Q: The phosphocarrier protein HPr is known for the histidine that carries its phosphoryl group. What does an antibody need to bind the surface around that residue?

The target is HPr from Planctomycetota: MAEVREIHLELKNEDGLHMRPATLFTELATRFRSKIEVSHKDFVADGKSIMHILMLGAGPGAKLKITASGEDAEDAINAIHDLVAVKMFDLSQEQQ

The starting antibody Fv is: VH: QITLKESGPTLVKPTQTLTLTCTFSGFSSSTKLVVDSWIRQPPGKALEWLASIWSNDNKYYNPSLKSRLTVTKDTSKNQVVLTMTNMDPVDTATYYCARLDESWSEYWGQGTLVTVSS VL: DIQMTQSPSSLSTSVGDRVTITCRASQDFDKFFAWYQQKPGKAPKLLIYDTSKLQSGVASRFSGSGSGTDFTFTISSLQPEDVATYFCQQWSLNHITFGQGTKLEIK

Predicted structure:
């Protein structure tokens, strides 16, 4: 049985979902089996597609809805929350 | 496989406005999301990106030329249109349109030479 | 302002030789990096995208590498059909810049 988890986040990093943050997001999302969708305003992106994420046009301050659907949905949302809201795409300290 | 073709005037006088149309024909199974771009190349010189338009109508312009450029699309005609104002002899170049799809496949038109002279 | 410095500007070498072309970006910024081939009278052809990924249908003798500001394109064994001009390209969200090109010829 697939579960659905949803989170609402605001981008606070300097670059928003530009090239490197978008790459980090899609690399993380691809590690999960769940379907990941990212919504900004009226546009919905496949969270595993770098081109879809870039098309969102989500800069600093953008408000995102992120939905995970699948058996690992909770784990996916927790990881995404950590990347986006806690670390703000700054992974320089993870390798300590 | 898709084919792109640039069309428009080949000779333009200084100060006039250039309008170029890129027409897409044929099909690709990966047509969900695309980025369409205009790029020019003066004879014997480097490529210069002009503008891009995404499937969601996001538009991006070369900052040095932004005040002169407008890119639009007409999905009913499978066309992307570039308008460039105040043409000058230094704008003489081959103008290309190109499409990048979401699977990283990239397609170019054959280009059209636009000469700007009196 | 982002500048791309491509070197060498021209190169003449022999069939079977290893060819190396480099590009340097003036800044380490958030971007995708690519390499193009252009033959006279033809549109550019994408060979390498995202620094090192080979486009479908492109021969395995072509490769790319690099990070930060320094990027390298290699032909492991030059073939006659590889005579062309090669361009690097960087792509950030709101800006695309091409290198000046390297004209590759056979001695």
């Amino acid at each position: 049985m697939a579960e659905v988890r949803e989170i609402h986040l605001e981008l606070k990093n300097e670059d928003g979902l530009h090239m490197r943050p978008a790459t980090l997001f899609t690399e993380l999302a691809t590690r999960f089996r769940s379907k990941i969708e990212v919504s900004h305003k009226d546009f919905v992106a496949d969270g595993k597609s770098i081109m879809h994420i870039l098309m969102l046009g989500a800069g600093p301050g953008a408000k995102l809805k992120i939905t995970a659907s699948g058996e690992d949905a909770e784990d996916a949302i927790n990881a995404i929350h950590d990347l986006v809201a806690v670390k703000m795409f700054d992974l320089s300290q993870e390798q300590q | 496989q898709i084919t792109l073709k640039e069309s428009g005037p080949t000779l333009v006088k200084p100060t006039q406005t250039l309008t170029l149309t890129c027409t897409f024909s044929g099909f690709s199974s990966s047509t969900k999301l695309v980025v369409d771009s205009w790029i020019r190349q003066p004879p014997g010189k480097a490529l210069e990106w002009l503008a891009s338009i995404w499937s969601n109508d996001n538009k991006y312009y070369n900052p040095s030329l932004k005040s002169r450029l407008t890119v639009t699309k007409d999905t009913s005609k499978n066309q992307v249109v570039l308008t460039m104002t105040n043409m000058d002899p230094v704008d003489t170049a081959t103008y290309y349109c190109a499409r990048l799809d979401e699977s990283w496949s990239e397609y170019w038109g054959q280009g059209t030479l636009v000469t700007v002279s009196s | 302002d982002i500048q791309m410095t491509q070197s060498p500007s021209s190169l003449s070498t022999s069939v079977g030789d290893r060819v190396t072309i480099t590009c340097r970006a003036s800044q380490d910024f958030d971007k995708f990096f690519a390499w193009y081939q252009q033959k006279p009278g033809k549109a550019p052809k994408l060979l390498i995208y995202d620094t090192s990924k080979l486009q479908s249908g492109v021969a395995s003798r072509f490769s790319g590498s690099g990070s930060g500001t320094d990027f390298t394109f290699t032909i492991s064994s030059l073939q006659p059909e590889d005579v062309a001009t090669y361009f690097c390209q960087q792509w950030s969200l709101n800006h695309i810049t091409f290198g000046q090109g390297t004209k590759l010829e056979i001695k």

A: Every structure and every effect on binding here is a computed prediction, not a measurement. H: and L: mark the binder's heavy and light chains, and unprefixed residues are the target's. Numbering runs sequentially along each chain. Each variant is made from, and compared with, the best design so far, called the template.

Q: What happens to binding with L:Trp91 to Leu?

A: It likely goes down. In CDR-L3, the tryptophan lies against Met19 and Met51, whereas leucine only grazes Met19. The smaller side chain seems unable to span both methionines.

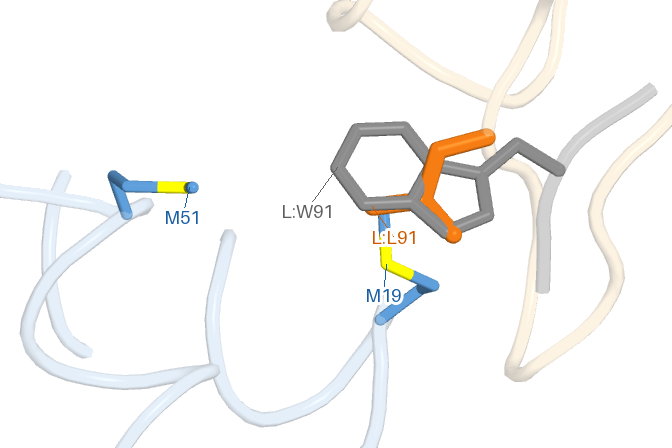
L:Trp91 to Leu, with the old side chain gray, the new one orange, and the target's Met19 and Met51 blue. In every panel, a dashed line is a polar contact in that particular model; the text goes by what most predictions agree on, which may be fewer bonds.

Q: Is L:Leu93 to Thr likely to hurt the interaction?

A: No, it probably stays the same. Either side chain rests against His18 from CDR-L3, so this contact appears to tolerate something smaller and more polar.

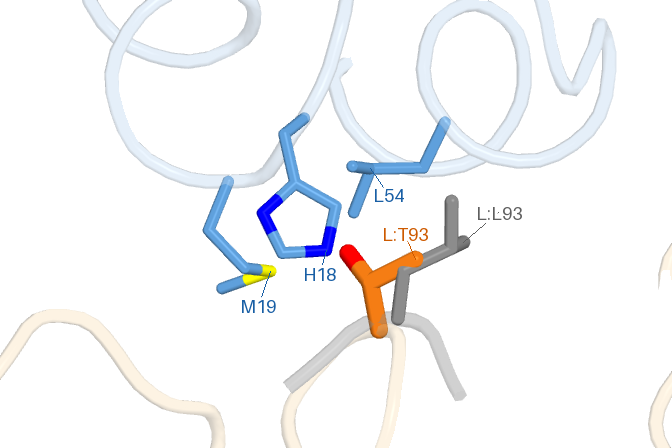
L:Leu93 to Thr, with His18, Met19 and Leu54.

Q: Say whether L:Leu93 to His hurts or helps.

A: Neither, by prediction. The imidazole ring also meets His18, with no evident advantage over leucine, which stays.

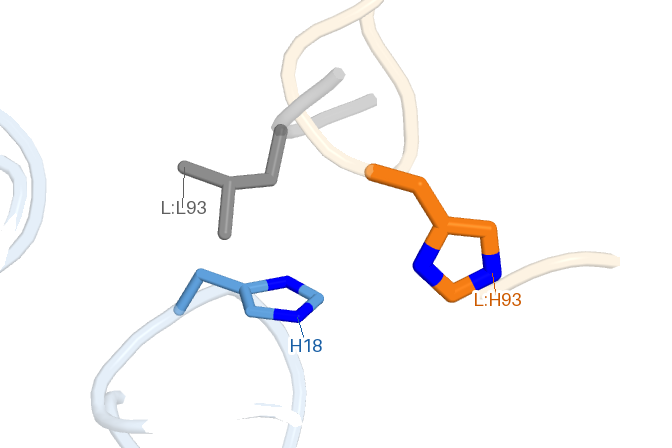
L:Leu93 to His, with His18.

Q: Claim: H:Asn56 to Phe makes a better binder. Agree or disagree?

A: Disagree; it is predicted to bind worse. This CDR-H2 asparagine touches Phe43, and phenylalanine adds His40, Lys41 and Leu56. More contact need not mean a better fit: a bulky nonpolar ring may sit poorly on this partly polar patch.

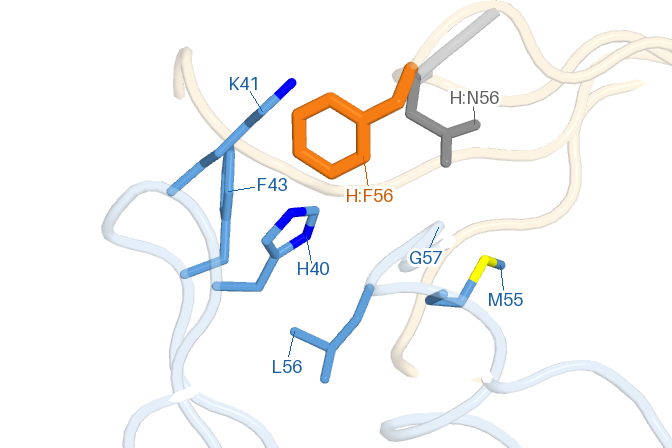
H:Asn56 to Phe, with His40, Lys41, Phe43 and Leu56.

Q: Does H:Asp101 to Met, together with L:Ser92 to Leu, bring stronger binding?

A: No; predicted binding matches the template. Before and after, the CDR-H3 position only brushes Met51 and the CDR-L3 position only brushes Met19. The added hydrophobic surface apparently finds little to cover.

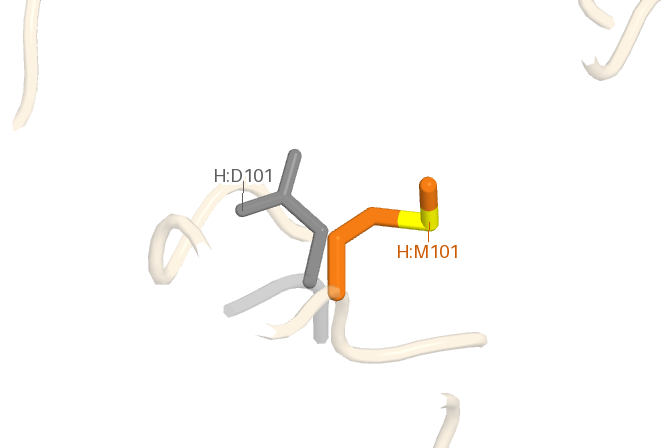
H:Asp101 to Met, with no target residue near enough to draw.

Q: In deciding what to keep, should we expect L:Ile96 to Arg to bind worse?

A: No, it should bind about the same. Neither residue makes lasting contact with the target from this CDR-L3 position, which may be why the new charge matters little.

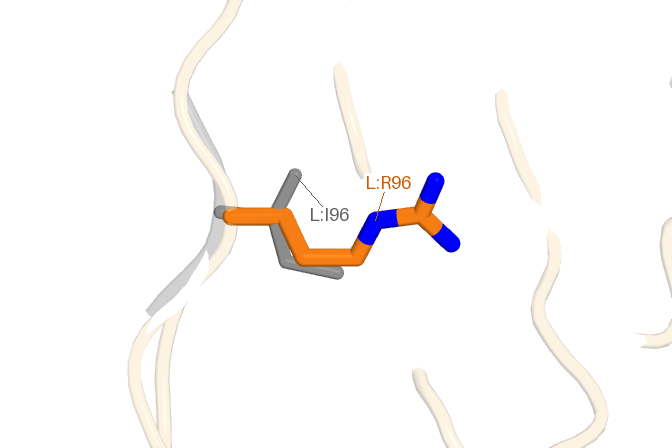
L:Ile96 to Arg, with no target residue near enough to draw.

Q: What happens to binding when H:Leu33 to Thr is paired with L:Lys31 to Phe?

A: It likely goes up, and both swaps enter the template. In CDR-H1, leucine leans on His52 and Met55, while threonine has no stable partner. In CDR-L1, lysine skims Met19, and phenylalanine skims Met19 and Arg20.

Those contacts hardly explain a gain. Elsewhere, however, L:Asp28 forms a salt bridge with Arg20 and L:Asp30 comes against Asp15, so the benefit may be indirect. Neither swap can take the credit alone.

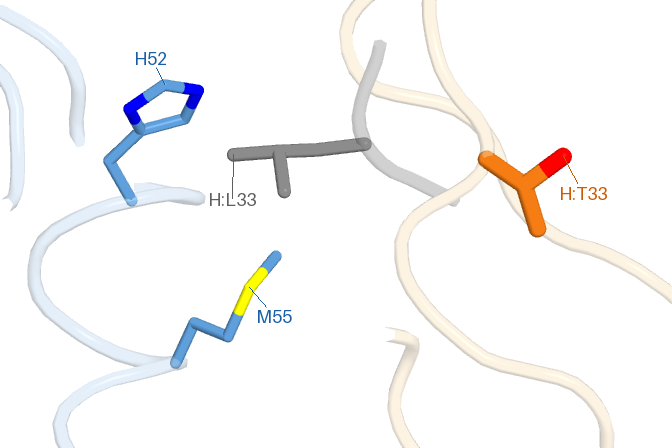
H:Leu33 to Thr, with His52 and Met55.

Q: Is H:Glu102 to Leu likely to hurt the interaction?

A: Yes, it likely hurts badly. The CDR-H3 glutamate hydrogen-bonds to His52, which leucine can only lean against. H:Asn56 also loses its contact with Met55, H:Asn58 its hydrogen bond to that residue's backbone, and L:Asp28 its salt bridge. The bond to His52 may help position the wider interface.

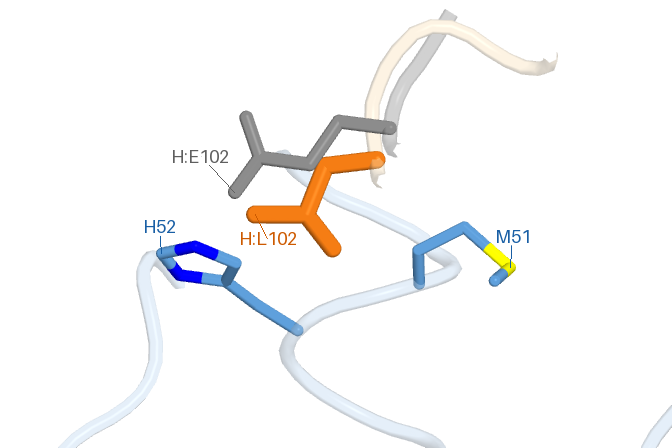
H:Glu102 to Leu, with Met51 and His52.

Q: Say whether L:Asp30 to Arg hurts or helps.

A: It hurts predicted binding. This CDR-L1 aspartate contacts Asp15, His18, Met19 and Arg20, and hydrogen-bonds to the backbone of the latter two. Arginine removes the like-charge pairing with Asp15, but retains only a contact with Arg20, itself positive. The backbone bonds are probably worth more than the relief from repulsion.

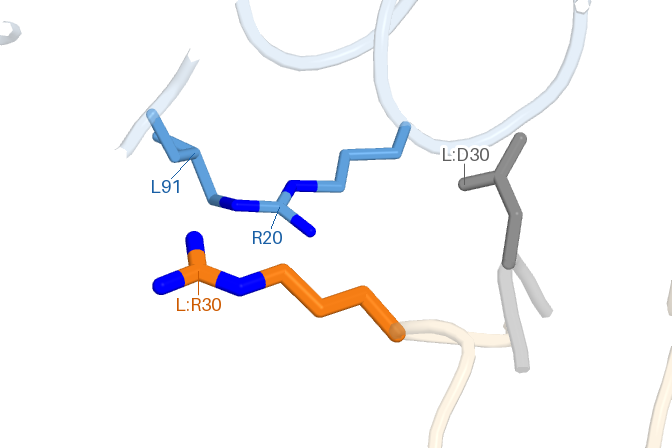
L:Asp30 to Arg, with the target's Arg20 and Leu91.

Q: Claim: H:Trp54 to Tyr makes a better binder. Agree or disagree?

A: Agree; it is predicted to bind better and becomes the template. The CDR-H2 tryptophan covers Leu54 and Met55; tyrosine covers Met55 and Gly57, and the binder shifts on the target.

H:Val35 now reaches Met55, while H:Asn56 meets Lys41 and hydrogen-bonds to the Leu56 backbone. In exchange, H:Asn56 and H:Asn58 give up their contacts with Met55. The smaller ring plausibly lets the loop settle more favorably.

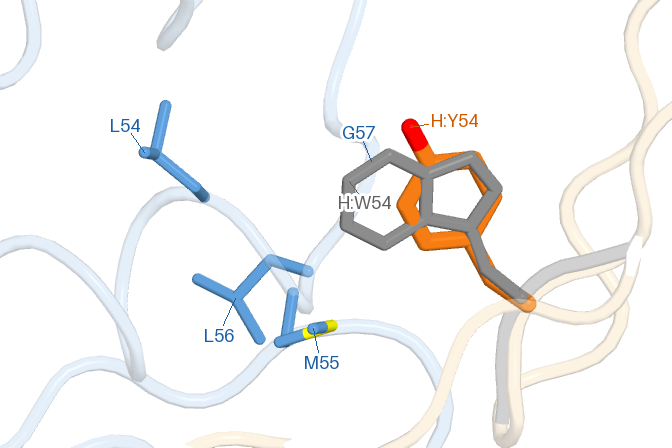
H:Trp54 to Tyr, with Leu54 through Gly57 and the old binder laid onto the new pose.

Q: Does H:Ser55 to Gly bring stronger binding?

A: Yes, stronger binding is predicted, and glycine is carried forward. Neither residue holds a contact with the target, but H:Lys32 gains one with Phe43. Glycine allows backbone angles that other residues disfavor, so it may ease the CDR-H2 turn.

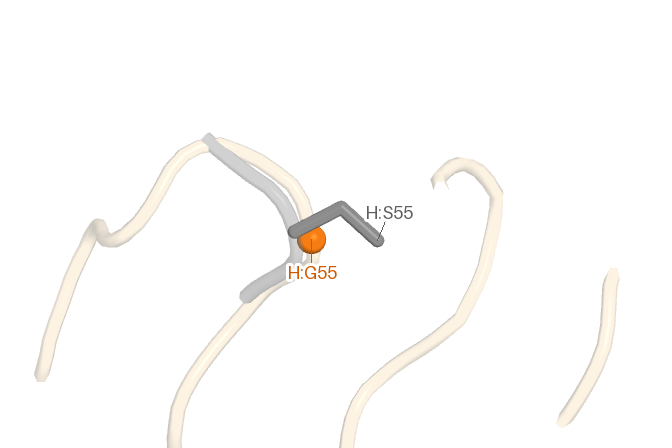
H:Ser55 to Gly, with no target residue near enough to draw.

Q: Should the H:Asn58 to Asp variant bind worse than the template?

A: Yes, it should bind far worse. This CDR-H2 asparagine lies against Lys41 and hydrogen-bonds to His40, Lys41 and the backbone of Leu56 and Gly57. Aspartate trades all that for a salt bridge with Lys41.

H:Asn56 gains a bond to His40, H:Leu100 and L:Trp91 reach Met51, and L:Asp30 no longer has its charge near Asp15, yet none of this compensates. A carboxylate cannot donate hydrogen bonds and is costly to bury, which may explain the drop.

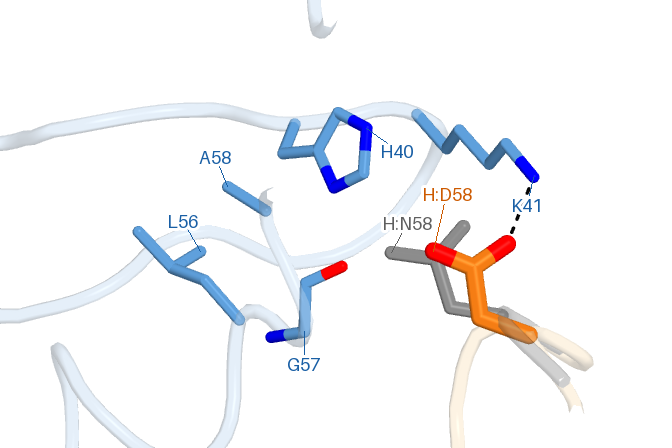
H:Asn58 to Asp, with His40, Lys41, Leu56 and Gly57.

Q: What happens to binding with H:Asn58 to Tyr?

A: It likely goes down sharply. Tyrosine keeps a hydrogen bond to His40 and presses against His40, Lys41 and Gly57, but lacks asparagine's other bonds. H:Asn56 also loses packing with Lys41, and H:Glu102 with His52. The ring is probably too bulky here.

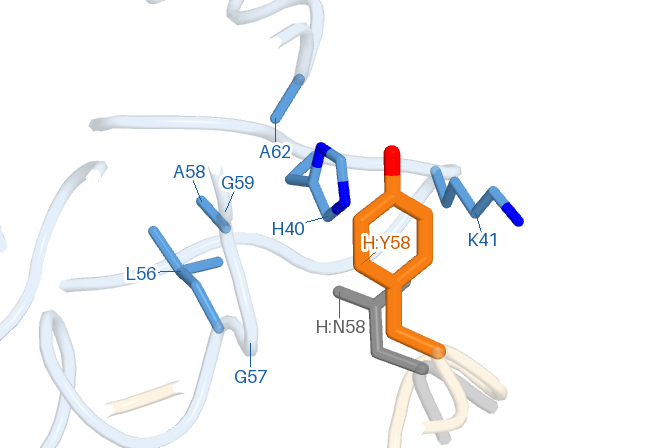
H:Asn58 to Tyr, with His40, Lys41, Leu56 and Gly57.

Q: Is H:Tyr54 to Thr, combined with L:Phe32 to Val, likely to hurt?

A: Yes, it likely hurts severely. In the template, the tyrosine covers Met55 and Gly57, and the CDR-L1 phenylalanine covers His18, Met19 and Leu54. The variant cannot be placed reliably on the target, so its contacts are unknown. Losing two rings may remove too much packing, but the blame cannot be divided.

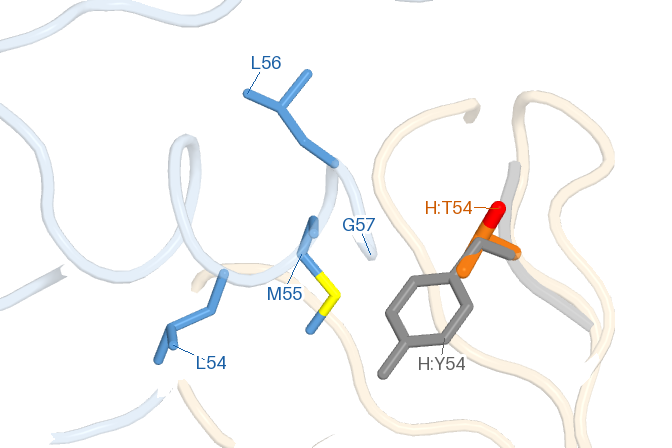
H:Tyr54 to Thr, laid onto the template's pose, with Leu54 through Gly57.

Q: Say whether H:Trp104 to Tyr plus L:Leu93 to His hurts or helps.

A: The pair hurts predicted binding. Both positions keep their partners: Met51 for the CDR-H3 ring, Asp15 and His18 for the light-chain residue. Elsewhere, L:Trp91 gains Leu54, L:Asn94 gains Gly57 and the like-charge pairing at L:Asp30 disappears, while H:Asn56 loses Lys41.

These contacts give no clear explanation. The histidine swap is neutral on the starting design, which casts suspicion on losing the tryptophan, but the template has since changed.

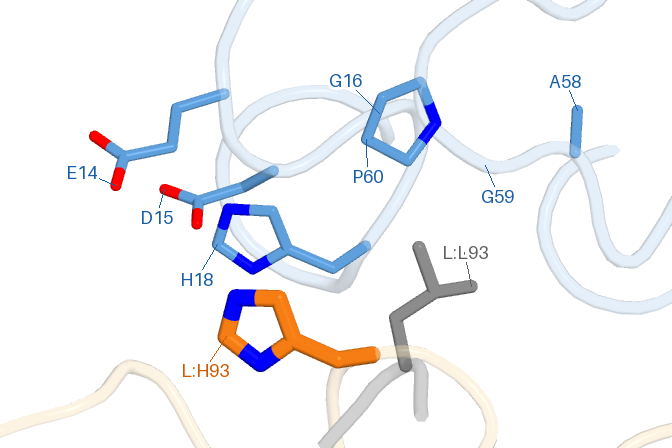
L:Leu93 to His, with Asp15, His18 and their neighbors.

Q: Claim: H:Asn58 to Gln makes a better binder. Agree or disagree?

A: Disagree; it is predicted to be about equal, so asparagine stays. Glutamine hydrogen-bonds to Lys41 and touches Gly57, dropping the other bonds. Meanwhile H:Asn56 bonds to the His40 backbone and L:Leu93 reaches Gly59. Set beside aspartate and tyrosine, this suggests that a modestly sized neutral amide matters more than the exact network.

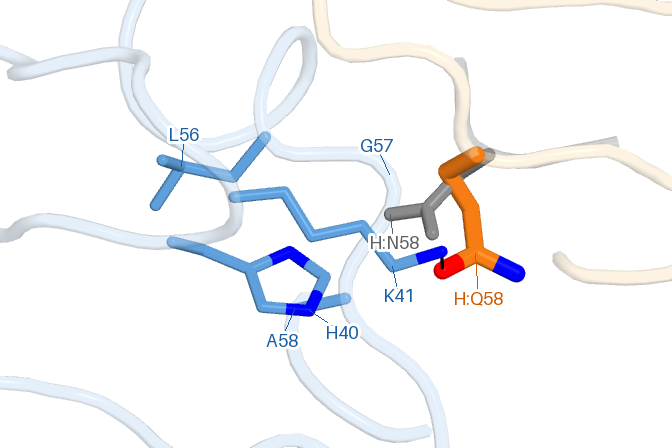
H:Asn58 to Gln, with His40, Lys41, Leu56 and Gly57.

Q: Does H:Leu100 to Gly bring stronger binding?

A: No, predicted binding weakens greatly. The leucine sits against Met55, and with glycine no dependable arrangement of the complex emerges. Removing the side chain may both leave a cavity and loosen CDR-H3.

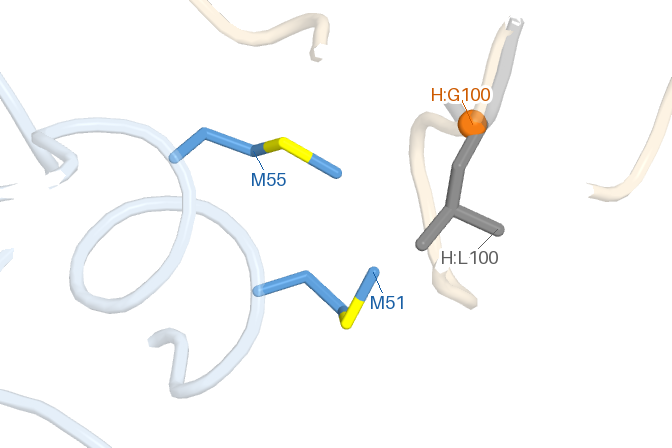
H:Leu100 to Gly, laid onto the template's pose, with Met51 and Met55.

Q: Should the L:Leu93 to Ala variant bind worse than the template?

A: Yes, it should bind worse. Leucine contacts Asp15 and His18, while alanine scarcely reaches His18. H:Asn56 also loses Lys41, and new contacts elsewhere with Ile50, Met51 and Leu54 do not make up the difference. Since threonine and histidine are tolerated on the starting design, reach seems to be what counts here.

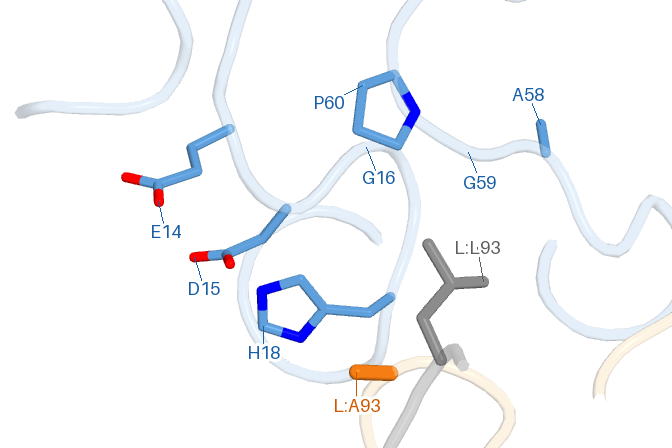
L:Leu93 to Ala, with Asp15, His18 and their neighbors.

Q: Which design is best overall?

A: The one combining H:Leu33 to Thr, L:Lys31 to Phe, H:Trp54 to Tyr and H:Ser55 to Gly. It is predicted to bind far better than the start, with a confidently modelled interface.

Its sequence is: VH: QITLKESGPTLVKPTQTLTLTCTFSGFSSSTKTVVDSWIRQPPGKALEWLASIYGNDNKYYNPSLKSRLTVTKDTSKNQVVLTMTNMDPVDTATYYCARLDESWSEYWGQGTLVTVSS VL: DIQMTQSPSSLSTSVGDRVTITCRASQDFDFFFAWYQQKPGKAPKLLIYDTSKLQSGVASRFSGSGSGTDFTFTISSLQPEDVATYFCQQWSLNHITFGQGTKLEIK

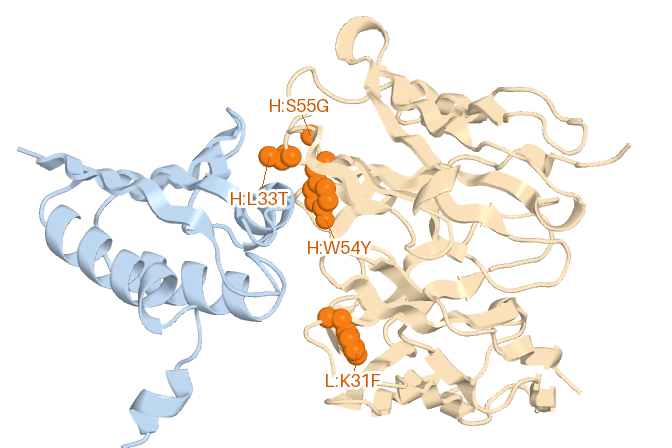
The final complex, with the target pale blue, the binder pale orange and side chains that differ from the start as orange spheres.

Q: What does this target want from a binder?

A: The predictions favor hydrophobic cover for its methionines: H:Val35, H:Tyr54 and H:Leu100 on Met55, H:Trp104 on Met51, and L:Phe32 on Met19. At His18, they favor L:Trp91 and a side chain larger than alanine at L:93.

Around that core, they favor specific polar partners: H:Glu102 for His52, L:Asp30 for the Arg20 backbone, H:Asn56 for the Leu56 backbone, and asparagine or glutamine at H:58 beside Lys41. They also prefer tyrosine to tryptophan at H:54, glycine at H:55, and H:Thr33 with L:Phe31 as a pair.

They disfavor trimming the core to small side chains, replacing those polar partners with nonpolar or aromatic bulk, and giving up hydrogen bonds to match a nearby charge.